Student: The target is a MoaD/ThiS family protein from Eubacteriales: MALIRFLAPFNKITKVDSLQLDVKSIREMAGELVNIFGKEMDVILNKEGELSPGIVILVNRRNAHTLKGADTVLQEDSEVIIVPYIYGG

The starting antibody Fv, numbered sequentially along each chain, is: VH: QVQLVQSGSELKKPGASVKVSCKASGYTIENSIINWVRQAPGQGLEWMGWINADVRFPTYAQGFTGRFVFSLDTSVSTAYLQISSLKAEDTAVYYCARDPDGDGEDDYTDQYMDVWGQGTTVTVSS VL: DIQMTQSPSTLSASVGDRVTITCRASQSIYKRLAWYQQKPGKAPKLLIYKASSLESGVPSRFSGSGSGTEFTLTISSLQPDDFATYYCQQHRMLPDTFGQGTKLEIK

Modelled complex:
């Protein structure tokens, strides 16, 4: 199962730092997180079902926006980190 | 070719600060991950954390969340480690190392350190 | 955190010997394990990635195997250049922990 890690402020919504999920994509993960934790997690995808530009999702430390966004494939040994977007600089 | 070249050794007193640089050449640091690894004299390797160049997001291992700061300047392809309020126990060799820049379609699962800097010795003594 | 335990801590061997170093993870890391070689005063050098893939430029006498929790690094015929300290590292889950190292010494 993919390992999903929540950094602040998301770990305050989930009340856990991590969770394992049997999901095959970021889109599927986003849906399952809403099912488990409620509508406060409904920020990962926009209304078009695409990865929200205000959310950073790292799949094996790579930014999902540079991969396939919401369609980025997850494998059973994937590590996913959900972080607040941090402007560099 | 692909190299990480670190700044020179530092001799410091307790309470001072040091900033170690790690300049990448032979590739672009964009979408790169830079790890920092500490090795105290006579000891093993200790992973300190990493920074993702794409979003400039640092992650620190426990024990490195206070006085240690990772940063990047992509305009000069350089990563930095800053250590403030230096203590004698900070005496070590500090390495930067990258995860691979990828050479295939599934390279985004590659989280091992294929290129290492030569190391920077920081000595903290009274 | 995932603990990585190497054995042995020190290994004495002669040129030409077959040498095996083991690394055990406290929980499954699949094949997300790398092996590094470090000589005194030098930076570590990647040998093996993804448990069994040989890094470019590394002699074929080096091989890696294992998955899950138990992994081995094998040197099929030890050469003088191979006397060094060897570290495993997992990258399945942050923090990326190293084993404590195995020092390979000339007998």
């Amino acid at each position: 199962m993919a390992l999903i890690r929540f950094l602040a402020p998301f770990n305050k919504i989930t009340k856990v730092d991590s969770l394992q999920l049997d999901v095959k994509s970021i889109r599927e993960m986003a849906g399952e997180l809403v099912n488990i934790f409620g509508k406060e997690m409904d920020v990962i995808l926009n209304k078009e079902g695409e990865l929200s530009p205000g959310i950073v999702i790292l799949v094996n430390r790579r930014n999902a926006h540079t991969l396939k966004g919401a369609d980025t494939v997850l494998q059973e040994d994937s590590e996913v980190i959900i972080v607040p977007y941090i402007y560099g600089g | 070719q692909v190299q990480l070249v670190q700044s020179g050794s530092e001799l410091k007193k307790p309470g001072a600060s040091v900033k170690v640089s790690c300049k990448a050449s032979g590739y672009t640091i964009e979408n790169s991950i830079i790890n920092w690894v500490r090795q105290a004299p006579g000891q093993g390797l200790e992973w300190m954390g990493w920074i993702n160049a794409d979003v400039r997001f640092p992650t620190y291992a426990q024990g490195f969340t206070g006085r240690f700061v990772f940063s990047l300047d992509t305009s000069v392809s350089t990563a930095y480690l800053q250590i403030s309020s230096l203590k004698a126990e900070d005496t070590a060799v500090y390495y930067c190392a990258r995860d691979p820049d990828g050479d295939g379609e599934d390279d985004y699962t590659d989280q091992y350190m294929d290129v290492w800097g030569q190391g920077t010795t920081v000595t903290v003594s009274s | 955190d995932i603990q990585m335990t190497q054995s042995p801590s020190t290994l004495s061997a002669s040129v030409g010997d077959r040498v095996t170093i083991t690394c055990r993870a406290s929980q499954s890391i699949y094949k997300r394990l790398a092996w590094y070689q470090q000589k005194p005063g030098k930076a570590p050098k990647l040998l093996i990635y993804k448990a069994s893939s040989l890094e470019s430029g590394v002699p074929s006498r080096f091989s890696g195997s294992g998955s899950g929790t138990e992994f081995t690094l094998t040197i099929s015929s030890l050469q003088p250049d191979d006397f060094a300290t060897y570290y495993c590292q997992q990258h399945r889950m942050l923090p990326d922990t190293f084993g404590q190292g195995t020092k390979l010494e000339i007998k």

Tutor: All the structures and binding effects here come from computational prediction, not from laboratory measurement.

Student: What does light Leu94→Thr do?

Tutor: Predicted affinity rises. In CDR-L3, leucine hydrogen-bonds to target Glu79 only through its backbone. Threonine keeps that bond, adds its hydroxyl to Glu79, and gains a backbone bond to target Arg5. A small polar side chain probably suits these charged strands. This becomes the reference.

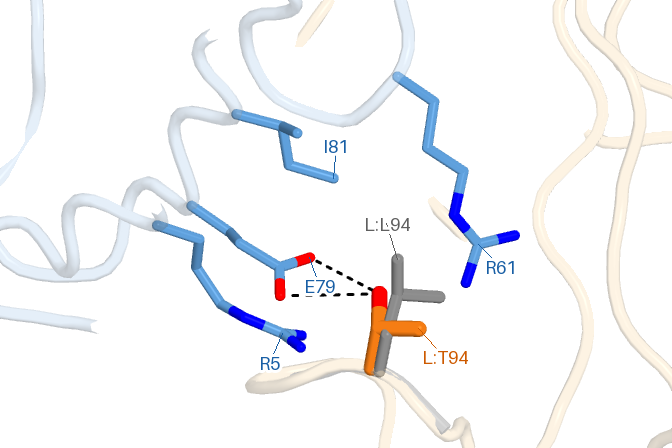
Light Leu94→Thr by target Arg5, Arg61 and Glu79, with the old side chain gray, the new one orange and target residues blue. Throughout, dashed lines are the polar contacts of just the one model drawn; the description keeps to bonds found in a majority of the models.

Student: And heavy Arg56→Pro + light Met93→Val?

Tutor: The pair is predicted to boost binding and is carried forward. In CDR-H2, arginine has no steady contact, whereas proline rests against target Val56, and nearby heavy Asp54 gains a hydrogen bond to target Thr66. Light Val93 only grazes target Leu3, where methionine packs. Proline may settle the loop, but neither change can be credited alone.

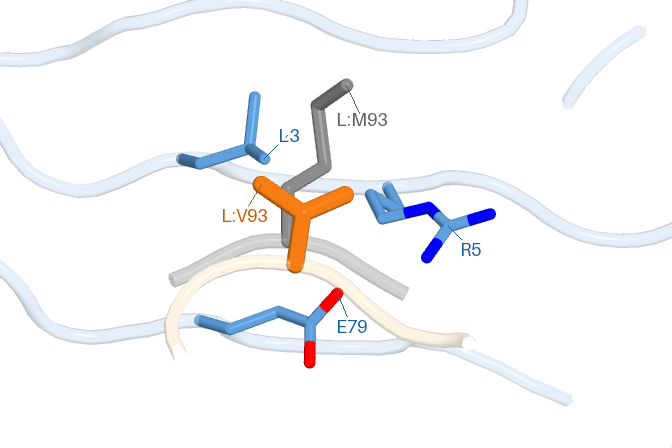
Light Met93→Val beside target Leu3, Arg5 and Glu79.

Student: How about heavy Thr109→Tyr?

Tutor: Predicted affinity holds steady, so the reference stays. This CDR-H3 threonine brushes target Asn60 and Asp77, while tyrosine lies against target Gln75. Heavy Asp106 loses its salt bridge to target Lys68, perhaps offsetting the new packing.

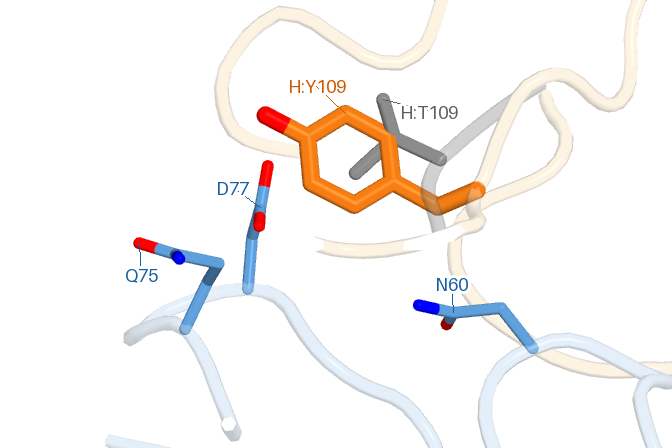
Heavy Thr109→Tyr with target Asn60, Gln75 and Asp77.

Student: What happens with heavy Asp54→Phe?

Tutor: Predicted binding is about level, and we keep aspartate. Phenylalanine gives up the hydrogen bond to target Thr66 but still packs there and retains the backbone bond to target Asn63. The acid itself seems dispensable.

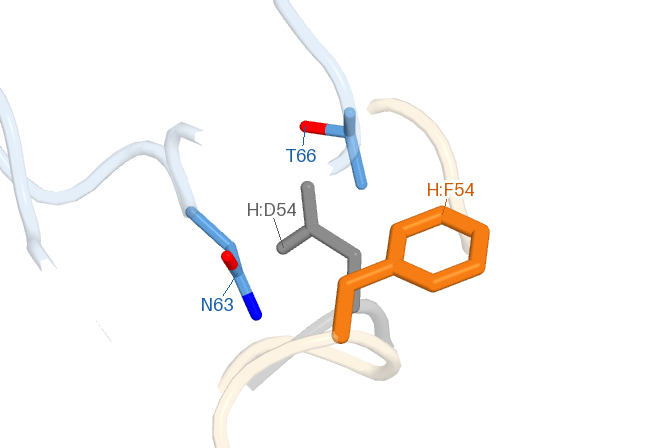
Heavy Asp54→Phe near target Asn63 and Thr66.

Student: And heavy Gln111→Asn?

Tutor: It is predicted to boost binding, giving a new reference. Glutamine in CDR-H3 simply leans on target Asn60. Asparagine, one carbon shorter, hydrogen-bonds to that residue's backbone and also packs against target Arg61. Heavy Thr109 now bonds to Asn60 too. The shorter amide appears to fit this target loop more closely.

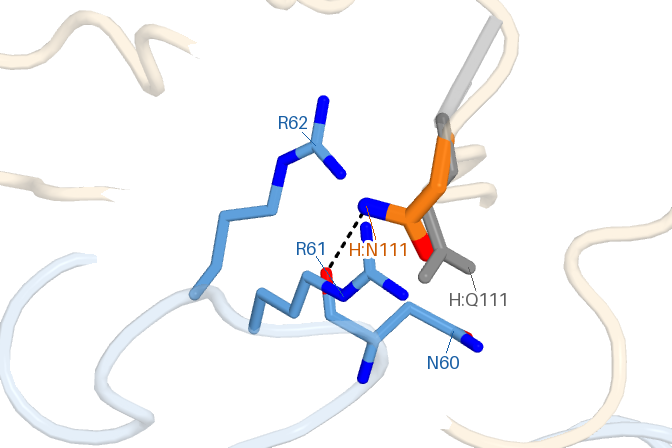
Heavy Gln111→Asn with target Asn60, Arg61 and Arg62.

Student: What about heavy Pro100→Ile + heavy Asp110→Thr?

Tutor: Predicted affinity falls sharply, and the pair is dropped. Both original CDR-H3 residues make backbone hydrogen bonds to target Arg62. Isoleucine has no lasting contact, and threonine hardly reaches Arg62. Side chains influence where a backbone lies, so the loop may have shifted, though either change could be responsible.

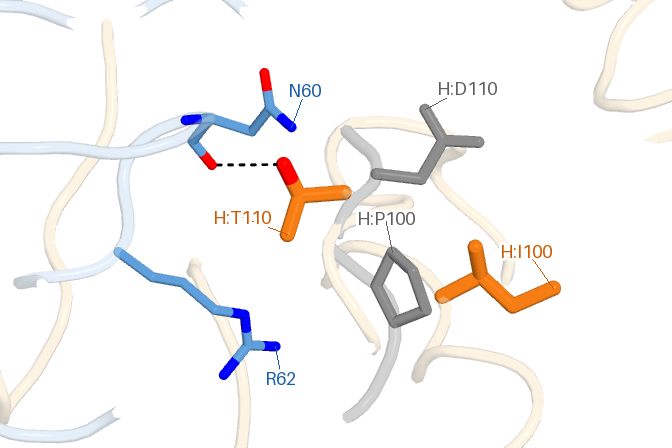
Heavy Pro100→Ile + heavy Asp110→Thr near target Asn60 and Arg62.

Student: How does heavy Asp106→Asn + light Arg92→Glu fare?

Tutor: It is predicted to diminish binding greatly, so the reference stands. Asparagine loses aspartate's salt bridge to target Lys68. In CDR-L3, arginine hydrogen-bonds to the backbones of target Met1 and Asp77, whereas glutamate loses those bonds and puts negative charge beside Asp77. Repulsion is plausible, but this candidate cannot separate the causes.

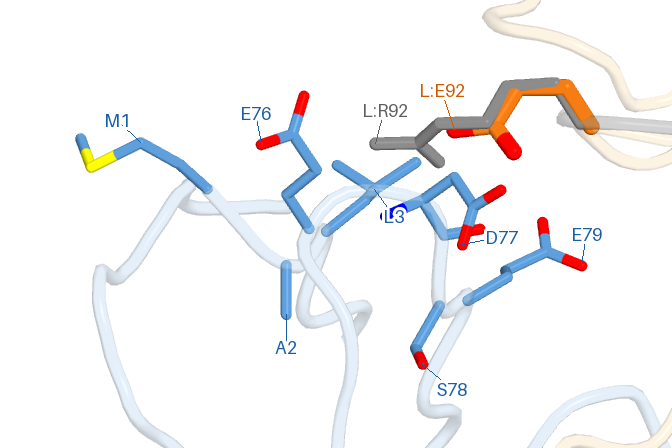
Light Arg92→Glu with target Met1, Glu76, Asp77 and Glu79.

Student: And heavy Phe57→Tyr?

Tutor: Predicted affinity is essentially unchanged, and phenylalanine stays. It packs against target Val83 from CDR-H2, while tyrosine only skims Val83, Pro84 and Ile86 on the target. The hydroxyl seems to offer this nonpolar patch nothing.

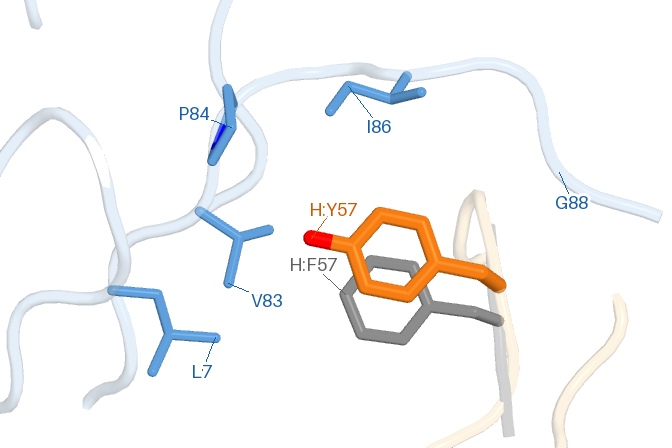
Heavy Phe57→Tyr near target Val83, Pro84 and Ile86.

Student: What comes of heavy Thr109→Met + heavy Asn111→Arg?

Tutor: Predicted affinity falls steeply, and neither is kept. Both hydrogen bonds from these positions to target Asn60 disappear. Methionine packs against target Gln75 and Ser78 instead. Arginine forms a salt bridge with target Glu79 but also sits close to positive target Arg61. Repulsion and lost bonds may together outweigh the new bridge.

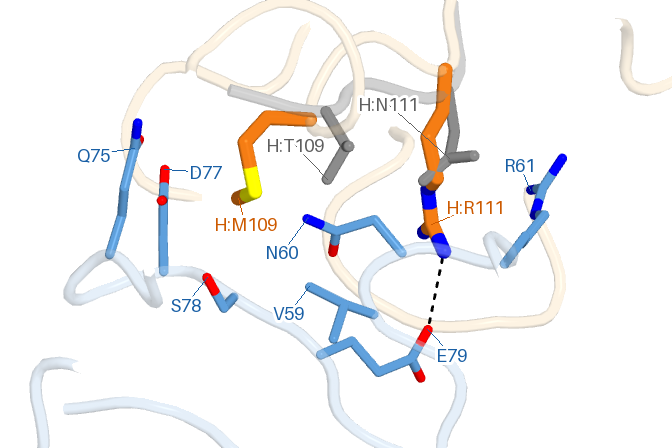
Heavy Thr109→Met + heavy Asn111→Arg around target Asn60, Arg61, Gln75 and Glu79.

Student: What about heavy Asp106→Leu?

Tutor: Predicted binding barely moves, leaving the reference in place. Leucine trades the salt bridge with target Lys68 for packing against Leu67 and Lys68 in that helix. The bridge looks replaceable, which hints that light Glu92 is the larger problem in the earlier pair, although asparagine lacks leucine's packing.

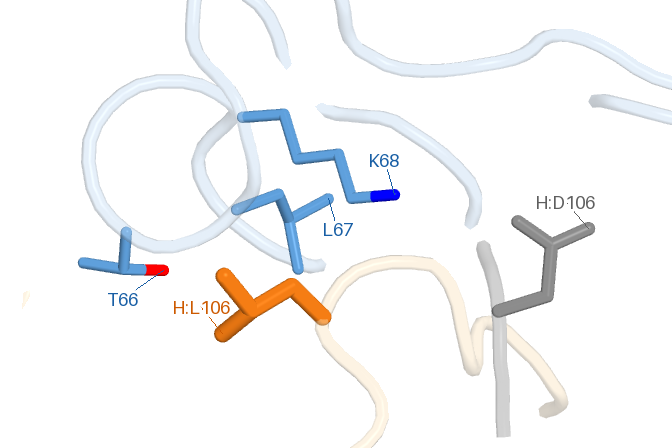
Heavy Asp106→Leu by target Thr66, Leu67 and Lys68, with the old binder laid onto the new pose.

Student: And heavy Tyr108→Leu?

Tutor: Predicted affinity stays much the same, so tyrosine remains. Neither side chain holds a steady target contact in this setting, which may explain the tolerance.

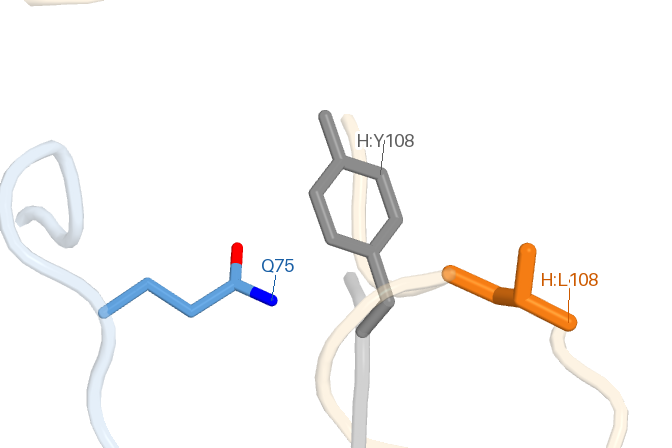
Heavy Tyr108→Leu near target Gln75.

Student: What does light Arg32→Tyr do?

Tutor: It is predicted to diminish binding substantially and is set aside. This CDR-L1 arginine forms a salt bridge with target Asp77. Tyrosine still packs there and hydrogen-bonds, but carries no charge. Heavy Thr109 and Asp110 also lose their contacts with target Arg62. A neutral donor seems a poor substitute for this charge pair.

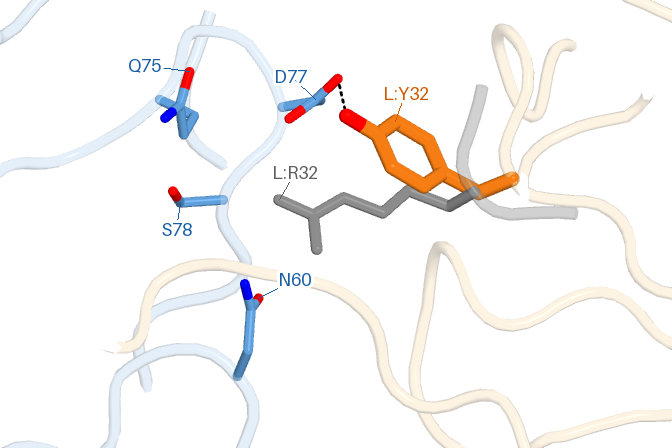
Light Arg32→Tyr with target Asn60, Gln75, Asp77 and Ser78.

Student: How about light Asp96→Gln?

Tutor: Predicted affinity falls by a wide margin, so aspartate stays. Its salt bridge from CDR-L3 to target Arg61 gives way to mere packing. Heavy Asp99 picks up a bridge to Arg61, but apparently cannot make up for an acid at light 96.

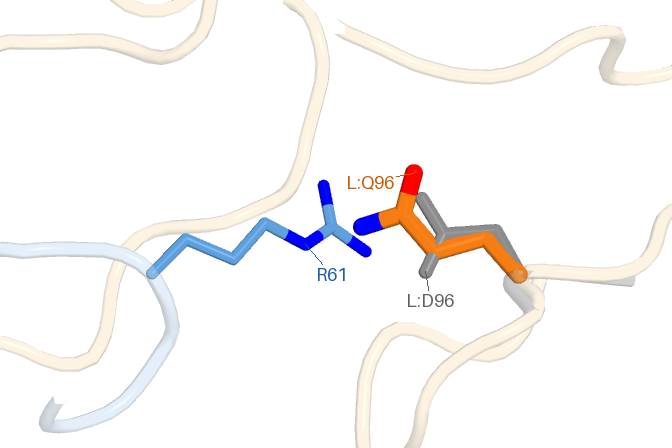
Light Asp96→Gln beside target Arg61.

Student: And heavy Thr109→Tyr on the present reference?

Tutor: Predicted affinity rises, and this becomes the reference. Tyrosine gives up threonine's hydrogen bond to target Asn60 and packs against target Arg62 and Leu67. Heavy Asn111 gains a bond to Asn60, and heavy Tyr108 one to target Asp77. The same change is neutral alongside heavy Gln111, where the ring meets target Gln75, so Asn111 seems to allow a better placement.

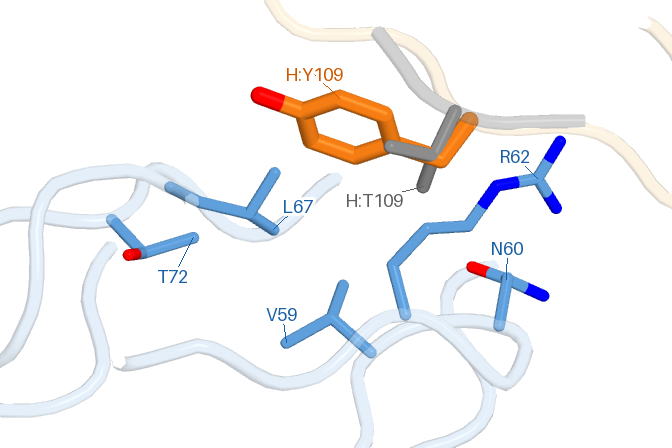
Heavy Thr109→Tyr with target Asn60, Arg62 and Leu67.

Student: What about light Val93→Gln?

Tutor: No real shift in binding is predicted, and valine stays. Both pack against target Leu3, suggesting that modest contact suffices, whether the side chain is polar or not.

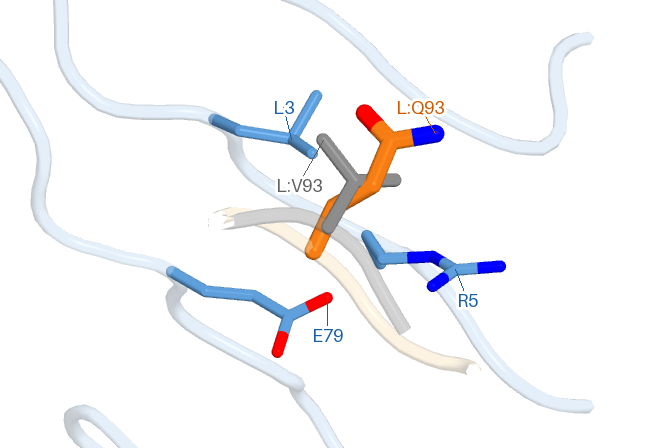
Light Val93→Gln beside target Leu3, Arg5 and Glu79.

Student: And heavy Pro100→Val?

Tutor: Predicted affinity is about even, so the reference is unchanged. Valine preserves the backbone hydrogen bond to target Arg62. Proline's ring therefore seems unnecessary here, though that does not clear isoleucine in the earlier pair.

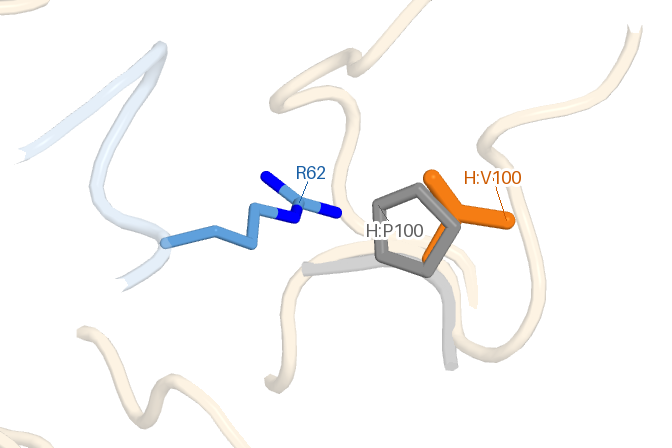
Heavy Pro100→Val next to target Arg62.

Student: What happens with light Arg92→Lys + light Thr94→Asp?

Tutor: The pair is predicted to diminish binding and is not kept. Lysine retains the charge and packs against target Asp77, but loses arginine's bonds to the target backbone. Aspartate gains a salt bridge to target Arg61, yet loses threonine's hydrogen bonds to target Arg5 and Glu79 and sits near Glu79's like charge. Either change could contribute.

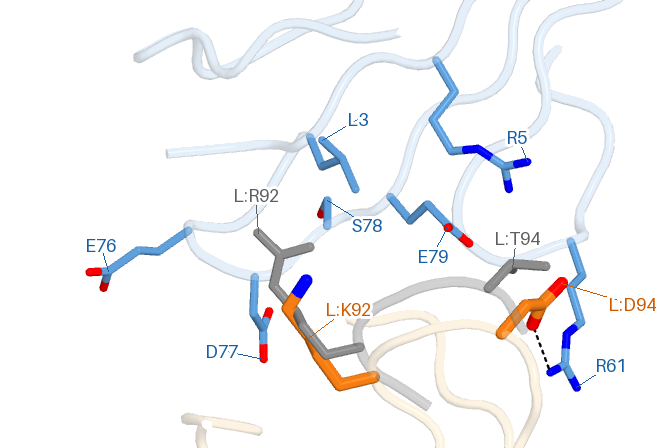
Light Arg92→Lys + light Thr94→Asp among target Arg5, Arg61, Asp77 and Glu79.

Student: And heavy Pro100→Arg + heavy Asp107→His?

Tutor: Predicted affinity falls, so the reference holds. Arginine keeps the backbone bond to target Arg62. Histidine keeps aspartate's contacts with target Val73 and Gln75 but loses the salt bridge to target Lys68. Removing an acid and adding a base probably suits this positive region poorly, though their shares are unknown.

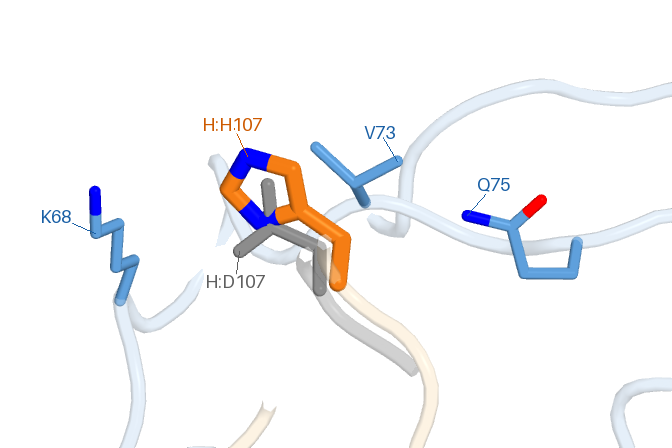
Heavy Asp107→His with target Lys68, Val73 and Gln75.

Student: Which design comes out best overall?

Tutor: The one carrying heavy Arg56→Pro + Thr109→Tyr + Gln111→Asn and light Met93→Val + Leu94→Thr. Its predicted affinity is far above the start's, and its interface is modelled with confidence.

Its sequence is: VH: QVQLVQSGSELKKPGASVKVSCKASGYTIENSIINWVRQAPGQGLEWMGWINADVPFPTYAQGFTGRFVFSLDTSVSTAYLQISSLKAEDTAVYYCARDPDGDGEDDYYDNYMDVWGQGTTVTVSS VL: DIQMTQSPSTLSASVGDRVTITCRASQSIYKRLAWYQQKPGKAPKLLIYKASSLESGVPSRFSGSGSGTEFTLTISSLQPDDFATYYCQQHRVTPDTFGQGTKLEIK

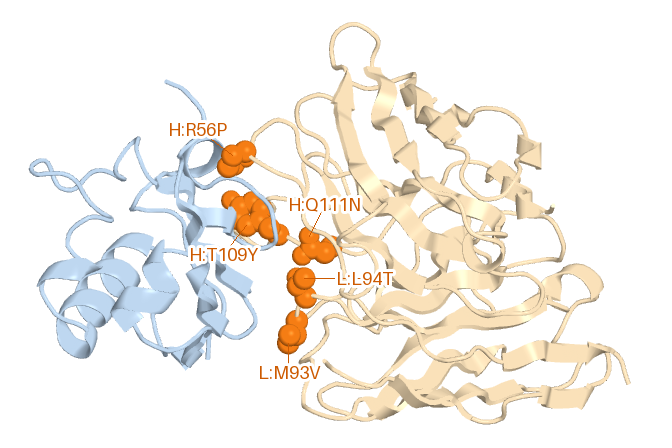
The final complex, with the target pale blue, the binder pale orange and side chains that differ from the start as orange spheres.

Student: So what does this target want from a binder?

Tutor: The predictions favor matched charges, most clearly light Arg32 against target Asp77 and an acid at light 96 against target Arg61. They favor small, neutral hydrogen-bonding side chains at light 94, threonine for target Glu79, and heavy 111, asparagine for target Asn60. With that asparagine present, tyrosine at heavy 109 suits target Arg62 and Leu67.

Paired changes suggest, less firmly, keeping light Arg92 by target Met1 and Asp77, heavy Asp107 by target Lys68, and the backbone bonds from heavy 100 and 110 to target Arg62. Heavy Ile33, Trp50 and Phe57 supply nonpolar packing throughout, although the first two are never varied. Heavy 54 and 106 and light 93 appear more forgiving.

The predictions argue against neutralizing light 32 or 96, and probably against placing acids beside target Asp77 or Glu79 or a base beside target Arg61, even when a new salt bridge comes with it.